Designing an antibody against SepF

The target is the bacterial cell division protein SepF: MSFSHSDGWHDVIVMTPQRFEEGLEAVLAVRDQRTVLLNLSRMDPDQAQRTADFVSGGVHALDGHQQRVGENVLLFAPASIRLDWLSRADQSPDPDTGHP

The starting antibody Fv, numbered sequentially along each chain, is: VH: QVQLQQSGAEVKKPGSSVKVSCKASGGSFSRSIISWVRQAPGQGLEWMGGILPIYDITNYAQKFQGRVTITADESTSTAYMELSSLRSEDTAVYYCAQFDFREQALAYWGKGTLVTVSS VL: SYVLTQPPSASGTPGQRVAISCSGSNSNLGGINVHWYQQLPGAAPKLLIYSNNKRASGVPDRFSGSNSGTSASLAISRLQSEDEADYYCAAPGGEFMSTVFGGGTKVTVL

A model of the two together, with the target as the first chain:
């Protein structure tokens, strides 16, 4: 039994960027209908924040979804994908959109 | 080295439209972020909108939403800004500027295009 | 919407130090990349300082920037007549690809 590359499959990409400019690739992957798990742990804290903000802004402009899933880990999905957080009631909404 | 060349000055009547061009050289146009920034006489800089050409991703300042259209032609490496329903307060110098990912800022600027709207 | 506020003018004599402040709407610039632009009379803006305190290529070391978290500052030491220009602070806006500019400060060399 063999599977075709990406045919009929939803791609999930794990990225561990070291530089801000790699954040553009995360935005483009979401535009290409891929889900991105963005691990910022290899960046300096200030650059990690800038990269998170840039990718979050780009994904929001694409009507995509985002969720913080770890201290330095964000999940980004295209508009066509629904994210459901099942186990962590203490997870906050996306700070860019979170006013009660 | 990125260079941005803008179209020449224009004089327009109220109610008409203007389309300013910005030709880029020396970089990867498709993956560049090009912004349009205007400056009315004696006034400050005002961001109008931007484009990422590869997927035609645009965003506009709310003030200009509905009047501004930013487009790109990848085959000529040229971005365009069209502003419709012109008013006298739209008299300004219109700059294109390119974001540099290393500096994380608008690092490369065109010389500007003066658009005069006379009533 | 986010607003950056600068004094409208500043002045000094040659050799002096001039500082220009830039403050955000909620006096909060923590975690924000503040950039500074110089605009000479009749010219396009030129990136002078990026990411709070880094000089763009070719910018003399008498230009420096800082961000305290509540405000940002551009300092021009050893002021020269060619420094007479408008100076703008800028920061990323809330929308993708957006930039917010301060109102600008005209520096006059007396």
């Amino acid at each position: 039994m063999s599977f075709s590359h990406s045919d009929g499959w939803h791609d999930v990409i794990v990225m561990t960027p070291q530089r801000f400019e790699e954040g553009l690739e995360a935005v483009l992957a979401v535009r290409d209908q891929r889900t991105v798990l963005l691990n910022l742990s290899r960046m300096d804290p200030d650059q990690a924040q800038r990269t998170a903000d840039f990718v979050s802004g780009g994904v929001h402009a694409l009507d995509g979804h985002q969720q913080r899933v770890g201290e330095n880990v964000l999940l980004f999905a295209p508009a066509s994908i629904r994210l459901d957080w099942l186990s962590r009631a203490d997870q906050s909404p996306d700070p860019d959109t979170g006013h009660p | 080295q990125v260079q941005l060349q803008q179209s020449g000055a224009e004089v327009k009547k109220p109610g008409s439209s203007v389309k300013v061009s910005c030709k880029a050289s020396g970089g990867s146009f498709s993956r560049s972020i090009i912004s349009w920034v205007r400056q009315a006489p004696g006034q400050g800089l005002e961001w109008m909108g931007g484009i990422l050409p590869i997927y035609d991703i645009t965003n506009y300042a709310q003030k200009f939403q509905g009047r501004v259209t930013i487009t790109a032609d990848e085959s000529t490496s040229t971005a365009y800004m069209e502003l419709s329903s012109l008013r006298s307060e739209d008299t300004a110098v219109y700059y294109c500027a390119q974001f540099d990912f290393r500096e994380q800022a608008l690092a490369y600027w065109g010389k500007g295009t003066l658009v005069t709207v006379s009533s | 919407s986010y607003v950056l506020t600068q004094p409208p003018s500043a002045s000094g004599t040659p050799g002096q130090r001039v500082a220009i402040s830039c403050s955000g709407s909620n006096s909060n610039l923590g975690g924000i990349n503040v950039h500074w632009y110089q605009q000479l009379p009749g010219a396009a803006p030129k990136l002078l300082i990026y990411s709070n305190n880094k000089r763009a290529s070719g910018v003399p070391d008498r230009f420096s920037g800082s961000n305290s978290g509540t405000s940002a500052s551009l300092a021009i030491s050893r002021l020269q007549s060619e420094d007479e220009a408008d100076y703008y602070c800028a920061a990323p806006g809330g929308e993708f690809m957006s930039t917010v500019f301060g109102g600008g400060t005209k520096v006059t060399v007396l």

Nothing here has been measured; every structure and every effect is a computed prediction.

What do light-chain G31R and F96V do together? Gly31, in CDR-L1, makes a backbone hydrogen bond to the target's Arg50, while Phe96, in CDR-L3, lies against Phe54, Gly57, Gly58 and Ala61. Predicted affinity falls sharply, and no reliable pose emerges. Valine may be too short to cover that helical surface, and the new arginine may repel Arg50, but the two effects cannot be separated.

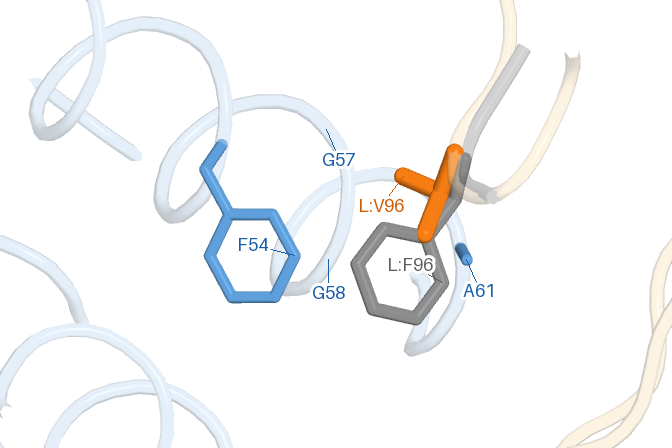
Light-chain F96V is overlaid on the parent pose near Phe54, Gly57, Gly58 and Ala61, with the old side chain gray, the new one orange and the target's residues blue. Each close-up shows one of several predicted models, with close polar atoms joined by dashes; a bond that most other predictions lack is treated as absent in the text.

How about light-chain G31Q and I32K? Gly31 has its backbone bond to the target's Arg50, which Ile32 only grazes. The modelled interface improves, and this variant becomes the parent sequence. Gln31 makes no consistent contact and Lys32 still only brushes Arg50, so the contacts do not explain the gain.

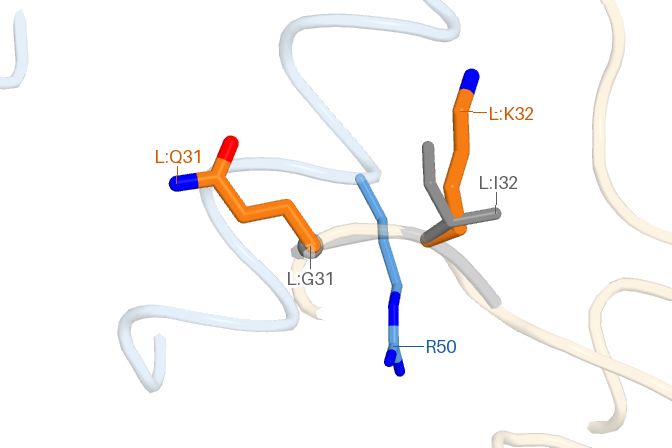
Light-chain G31Q and I32K are shown with the target's Arg50.

What follows from heavy-chain I57E with light-chain F96L? Ile57, in CDR-H2, rests on the target's Leu62, and Phe96 covers the stretch from Phe54 to Ala61. The pair is predicted to be severely damaging, with no dependable pose. A charge beside Leu62 could be costly, as could trading a flat ring for leucine over the target's glycines, which leave the helix backbone exposed.

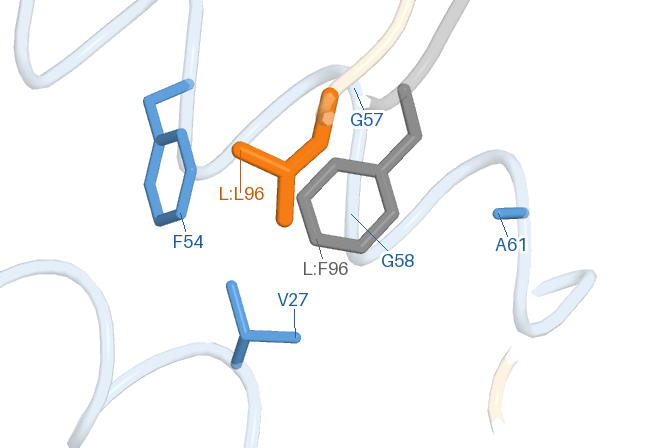
Light-chain F96L is overlaid on the parent pose near the target's Phe54, Gly57, Gly58 and Ala61.

How does the design respond to heavy-chain Y55G and F101G? Tyr55 lies against the target's Leu28, Arg31 and Asp32, hydrogen bonding to the last. Phe101, in CDR-H3, meets Phe20, Glu21, Leu24 and Phe54. By the model, this variant is far less likely to bind, and its placement is uncertain. Removing both rings probably sacrifices much buried surface and loosens both loops.

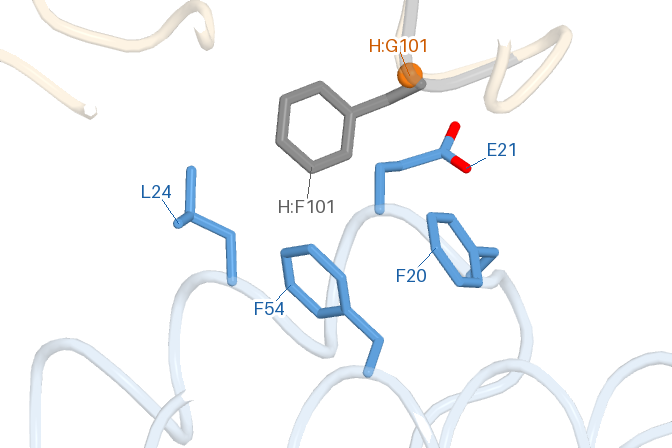
Heavy-chain F101G is overlaid on the parent pose beside the target's Phe20, Glu21, Leu24 and Phe54.

What happens with heavy-chain R31Y and light-chain N33D? The antibody's Arg31, in CDR-H1, forms a salt bridge with the target's Glu25, and Asn33 sits against the target's Arg50. Predicted affinity falls steeply, and the model settles on no clear pose. Tyrosine cannot make that salt bridge, which is a plausible cause, although the aspartate may share responsibility.

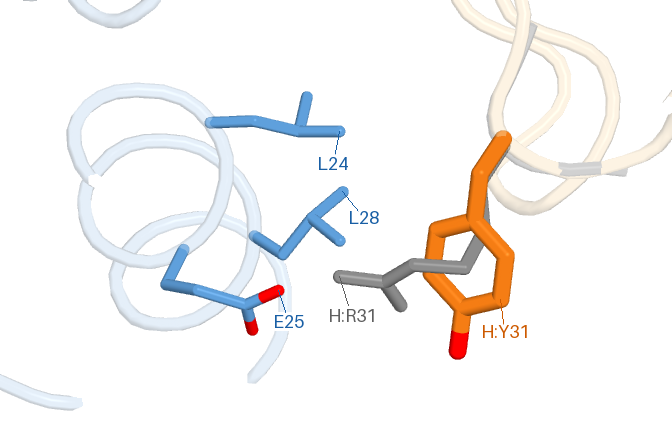
Heavy-chain R31Y is overlaid on the parent pose near the target's Leu24, Glu25 and Leu28.

Where do heavy-chain I33P and I54L lead? Ile33 contacts the target's Phe54, and Ile54 contacts its Leu28. The modelled interface deteriorates badly, leaving no trustworthy pose. Proline may distort the backbone at the end of CDR-H1, while leucine, branching differently from isoleucine, may fit Leu28 less well. Either could account for the result.

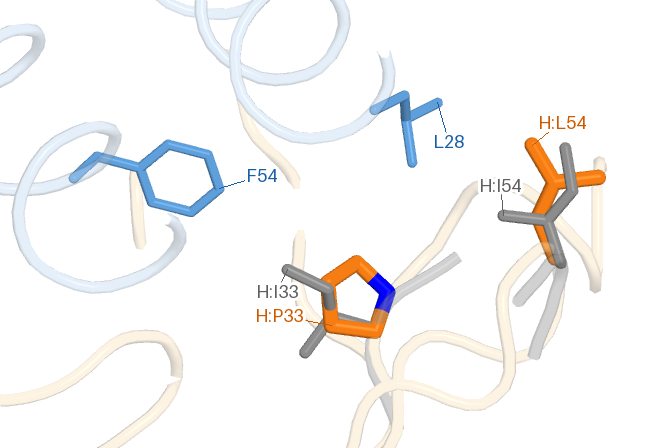
Heavy-chain I33P and I54L are overlaid on the parent pose with the target's Leu28 and Phe54.

What does heavy-chain Y55L do alone? Tyr55 touches the target's Leu28 and Arg31 and hydrogen bonds to Asp32. The change is predicted to be advantageous and joins the parent sequence. Leu55 gives up Asp32 but nestles against Val27, Leu28 and Arg31.

Its heavy-chain neighbors adjust: Ile54 gains a backbone hydrogen bond to the target's Arg31, Ile57 reaches Ala61, and the antibody's Arg31 meets Leu24. Meanwhile, heavy-chain Leu52 eases off Leu24 and light-chain Phe96 leaves Ala61. A compact hydrophobic side chain seems to seat the loop better, outweighing the lost bond.

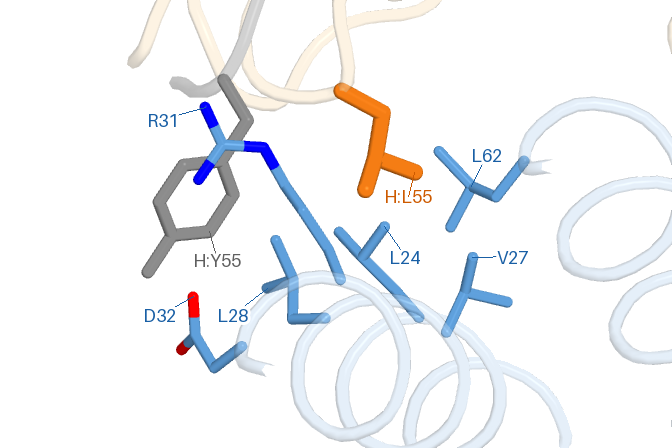
Heavy-chain Y55L is shown with the target's Val27, Leu28, Arg31 and Asp32.

What comes of heavy-chain F101R and Q104N? Phe101 sits among the target's Phe20, Glu21, Leu24 and Phe54, while Gln104 leans on Phe20 and hydrogen bonds to Gln47. This variant is much less likely to bind, by the model, which finds no convincing pose. Arginine would put a charge in a largely hydrophobic patch, and asparagine may fall short of glutamine's partners. The parent sequence stands.

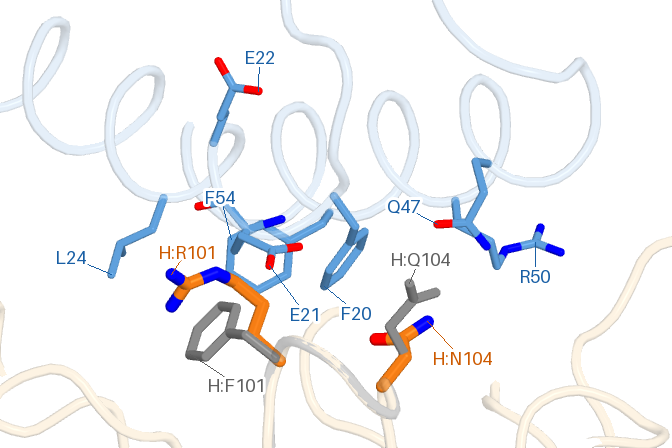
Heavy-chain F101R and Q104N are overlaid on the parent pose near the target's Phe20, Leu24, Gln47 and Phe54.

What is the effect of heavy-chain L52S and I57S? Leu52 now only skims the target's Leu24, whereas Ile57 rests on Ala61 and Leu62. The pair is predicted to be tolerated, with no clear gain, and is not carried forward. Ser52 has no stable contact and Ser57 just grazes Ala61. The original side chains therefore appear to contribute little in this parent.

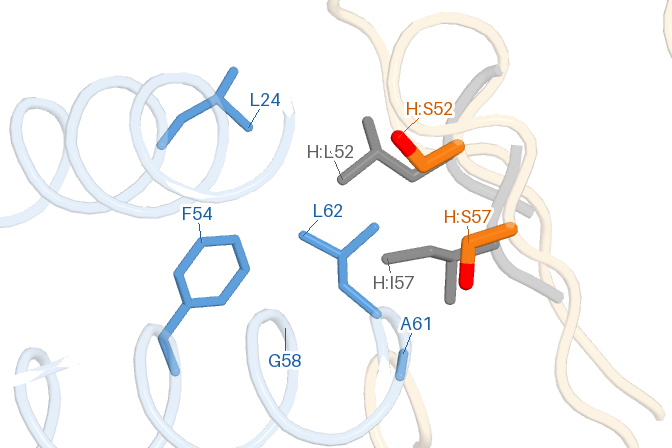
Heavy-chain L52S and I57S are shown with the target's Leu24, Ala61 and Leu62.

How do heavy-chain L52I and light-chain Q31L fare? Leu52 makes glancing contact with the target's Leu24, and in the current parent Gln31 has a backbone hydrogen bond to Arg50. Predicted affinity rises, and both changes enter the parent sequence. Ile52 now presses on Phe54. Leu31 has no lasting contact, but neighboring Lys32 gains a salt bridge to the target's Asp46. The added hydrophobic contact and the charge pair could each help, so neither change gets sole credit.

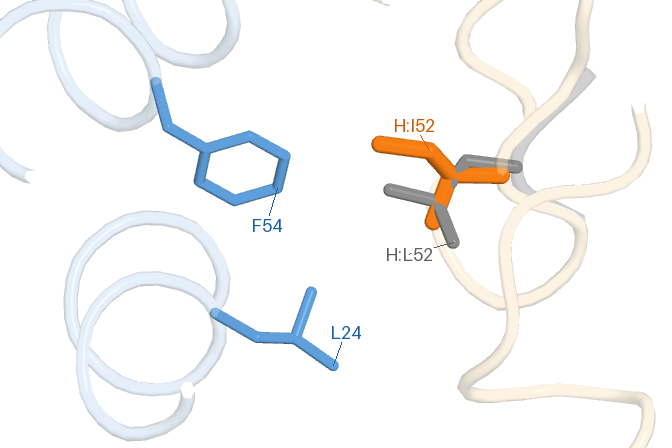
Heavy-chain L52I is shown with the target's Leu24 and Phe54.

What about light-chain T99R? Thr99, in CDR-L3, has no regular contact with the target. Predicted affinity holds roughly level, so the parent sequence is retained. Arg99 finds no partner either. The salt bridge from light-chain Lys32 to Asp46 disappears without evident cost, suggesting that it is not essential.

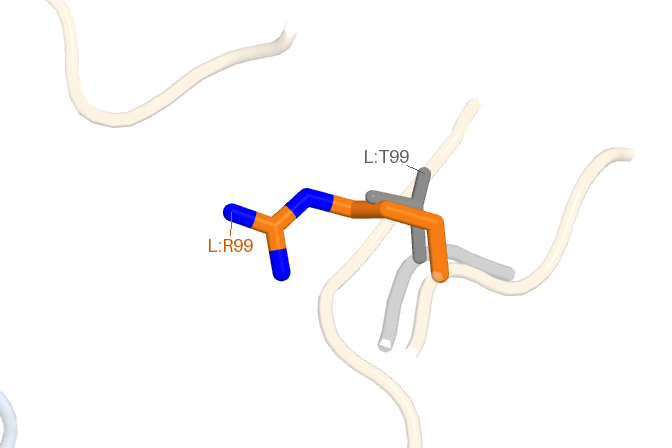
Light-chain T99R is shown with no target residue close enough to draw.

What does heavy-chain L55W bring? Leu55 lies against the target's Val27, Leu28 and Arg31. The change is predicted to be highly damaging. Trp55 keeps Leu28 and makes a backbone hydrogen bond to Arg31, but loses Val27, and the bridge from light-chain Lys32 to Asp46 also goes. Since leucine outperforms both tyrosine and tryptophan, a large ring probably fits this site less well.

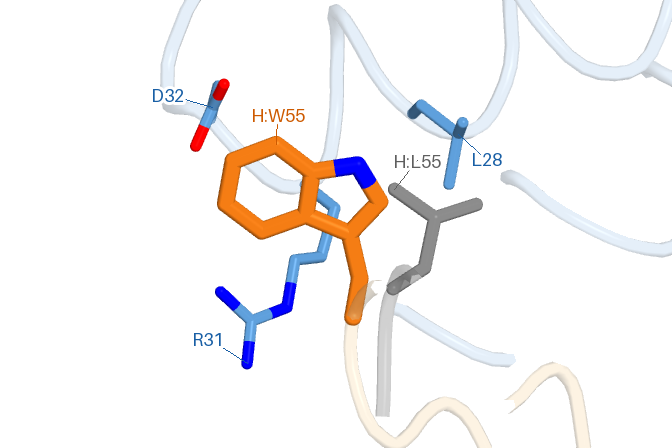
Heavy-chain L55W is shown near the target's Leu28, Arg31 and Asp32, with the parent overlaid on the new pose.

How do heavy-chain Q104R and light-chain F96I play out? Gln104 touches the target's Phe20 and now hydrogen bonds to both Gln47 and Arg50. Phe96 covers Phe54, Gly57 and Gly58. The modelled interface deteriorates, and the variant is set aside.

Arg104 keeps Phe20 and forms a salt bridge with Asp46, but the hydrogen bonds vanish, as does light-chain Lys32's own bridge to Asp46. Ile96 misses Gly58, heavy-chain Phe101 loses Phe54, and light-chain Pro92 loses Arg50. The new charge pair apparently cannot offset these losses.

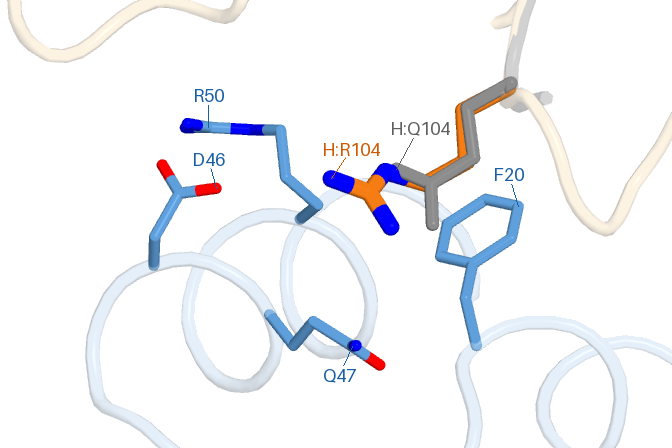
Heavy-chain Q104R is shown with the target's Phe20, Asp46, Gln47 and Arg50.

What if light-chain E95K accompanies T99R? Neither Glu95 nor Thr99 consistently touches the target. By the model, the variant is about as likely to bind as the parent sequence, which stays. Both new side chains remain unengaged. Elsewhere in the light chain, Asn33 and Ser51 gain hydrogen bonds to the target's Arg50, while Pro92 leaves it and Lys32 loses its bridge to Asp46. These shifts may roughly cancel.

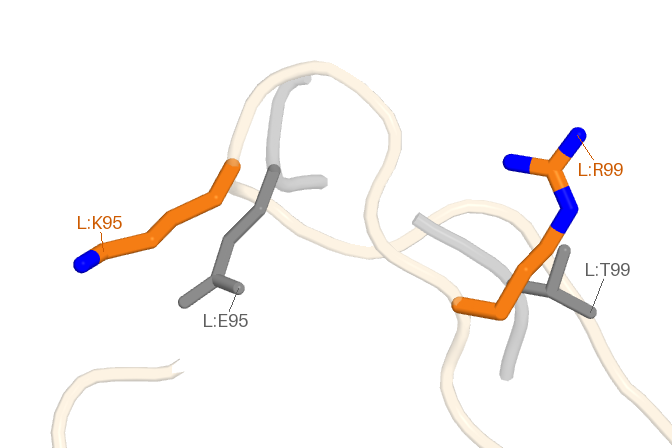
Light-chain E95K and T99R are shown with no target residue near enough to draw.

What results from heavy-chain F99A and Q104N? Both Phe99 and Gln104 contact the target's Phe20, and Gln104 also hydrogen bonds to Gln47 and Arg50. Predicted affinity falls a long way. Ala99 has no steady partner, and Asn104 only brushes Arg50. Heavy-chain Ile33 also loses Phe54, and light-chain Pro92 loses Arg50.

New heavy-chain contacts, from Leu55 to Leu24, Arg102 to Glu21 and the Glu103 backbone to Arg50, do not compensate. Shortening both side chains likely leaves Phe20 poorly covered and removes useful hydrogen bonds.

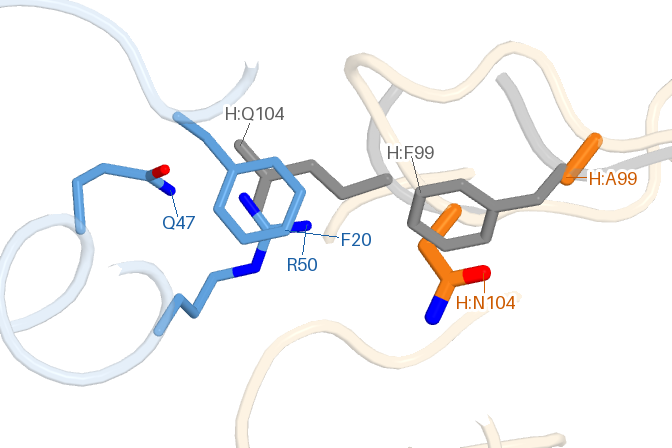
Heavy-chain F99A and Q104N are shown with the target's Phe20, Gln47 and Arg50.

The best design overall carries heavy-chain L52I and Y55L with light-chain G31L and I32K. Its interface is modelled with confidence, and its predicted affinity is far above that of the starting antibody.

Its sequence is: VH: QVQLQQSGAEVKKPGSSVKVSCKASGGSFSRSIISWVRQAPGQGLEWMGGIIPILDITNYAQKFQGRVTITADESTSTAYMELSSLRSEDTAVYYCAQFDFREQALAYWGKGTLVTVSS VL: SYVLTQPPSASGTPGQRVAISCSGSNSNLGLKNVHWYQQLPGAAPKLLIYSNNKRASGVPDRFSGSNSGTSASLAISRLQSEDEADYYCAAPGGEFMSTVFGGGTKVTVL

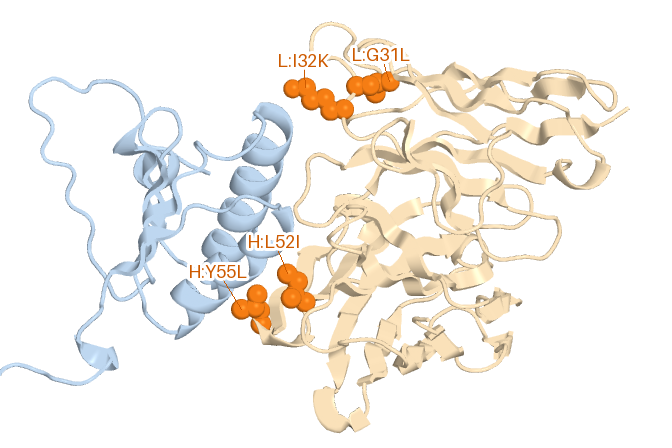
The final complex is shown with the target pale blue, the antibody pale orange and the side chains that differ from the start as orange spheres.

For this helical face of SepF, the predictions favor close hydrophobic coverage. Heavy-chain Phe99 and Phe101 cover the target's Phe20, while heavy-chain Ile33, Ile52 and Phe101 gather around its Phe54. Light-chain Phe96 lays a flat ring across Phe54, Gly57 and Gly58. Every variant replacing one of these phenylalanines does worse, though each includes a second change. The clearest single preference is for leucine over a large aromatic at heavy-chain position 55, against Val27, Leu28 and Arg31, with heavy-chain Ile54 alongside on Leu28.

Around that core, the predictions favor heavy-chain Arg31 opposite the target's Glu25 and heavy-chain Gln104 reaching Gln47 and Arg50. Light-chain Lys32 can pair with Asp46, though that bridge appears dispensable. Heavy-chain positions 52 and 57 tolerate serine, and light-chain positions 95 and 99 accept positive charge without benefit. What the model suggests avoiding is shrinking the central rings, putting charge into the hydrophobic patch, crowding heavy-chain position 55, or shortening the glutamine at heavy-chain position 104.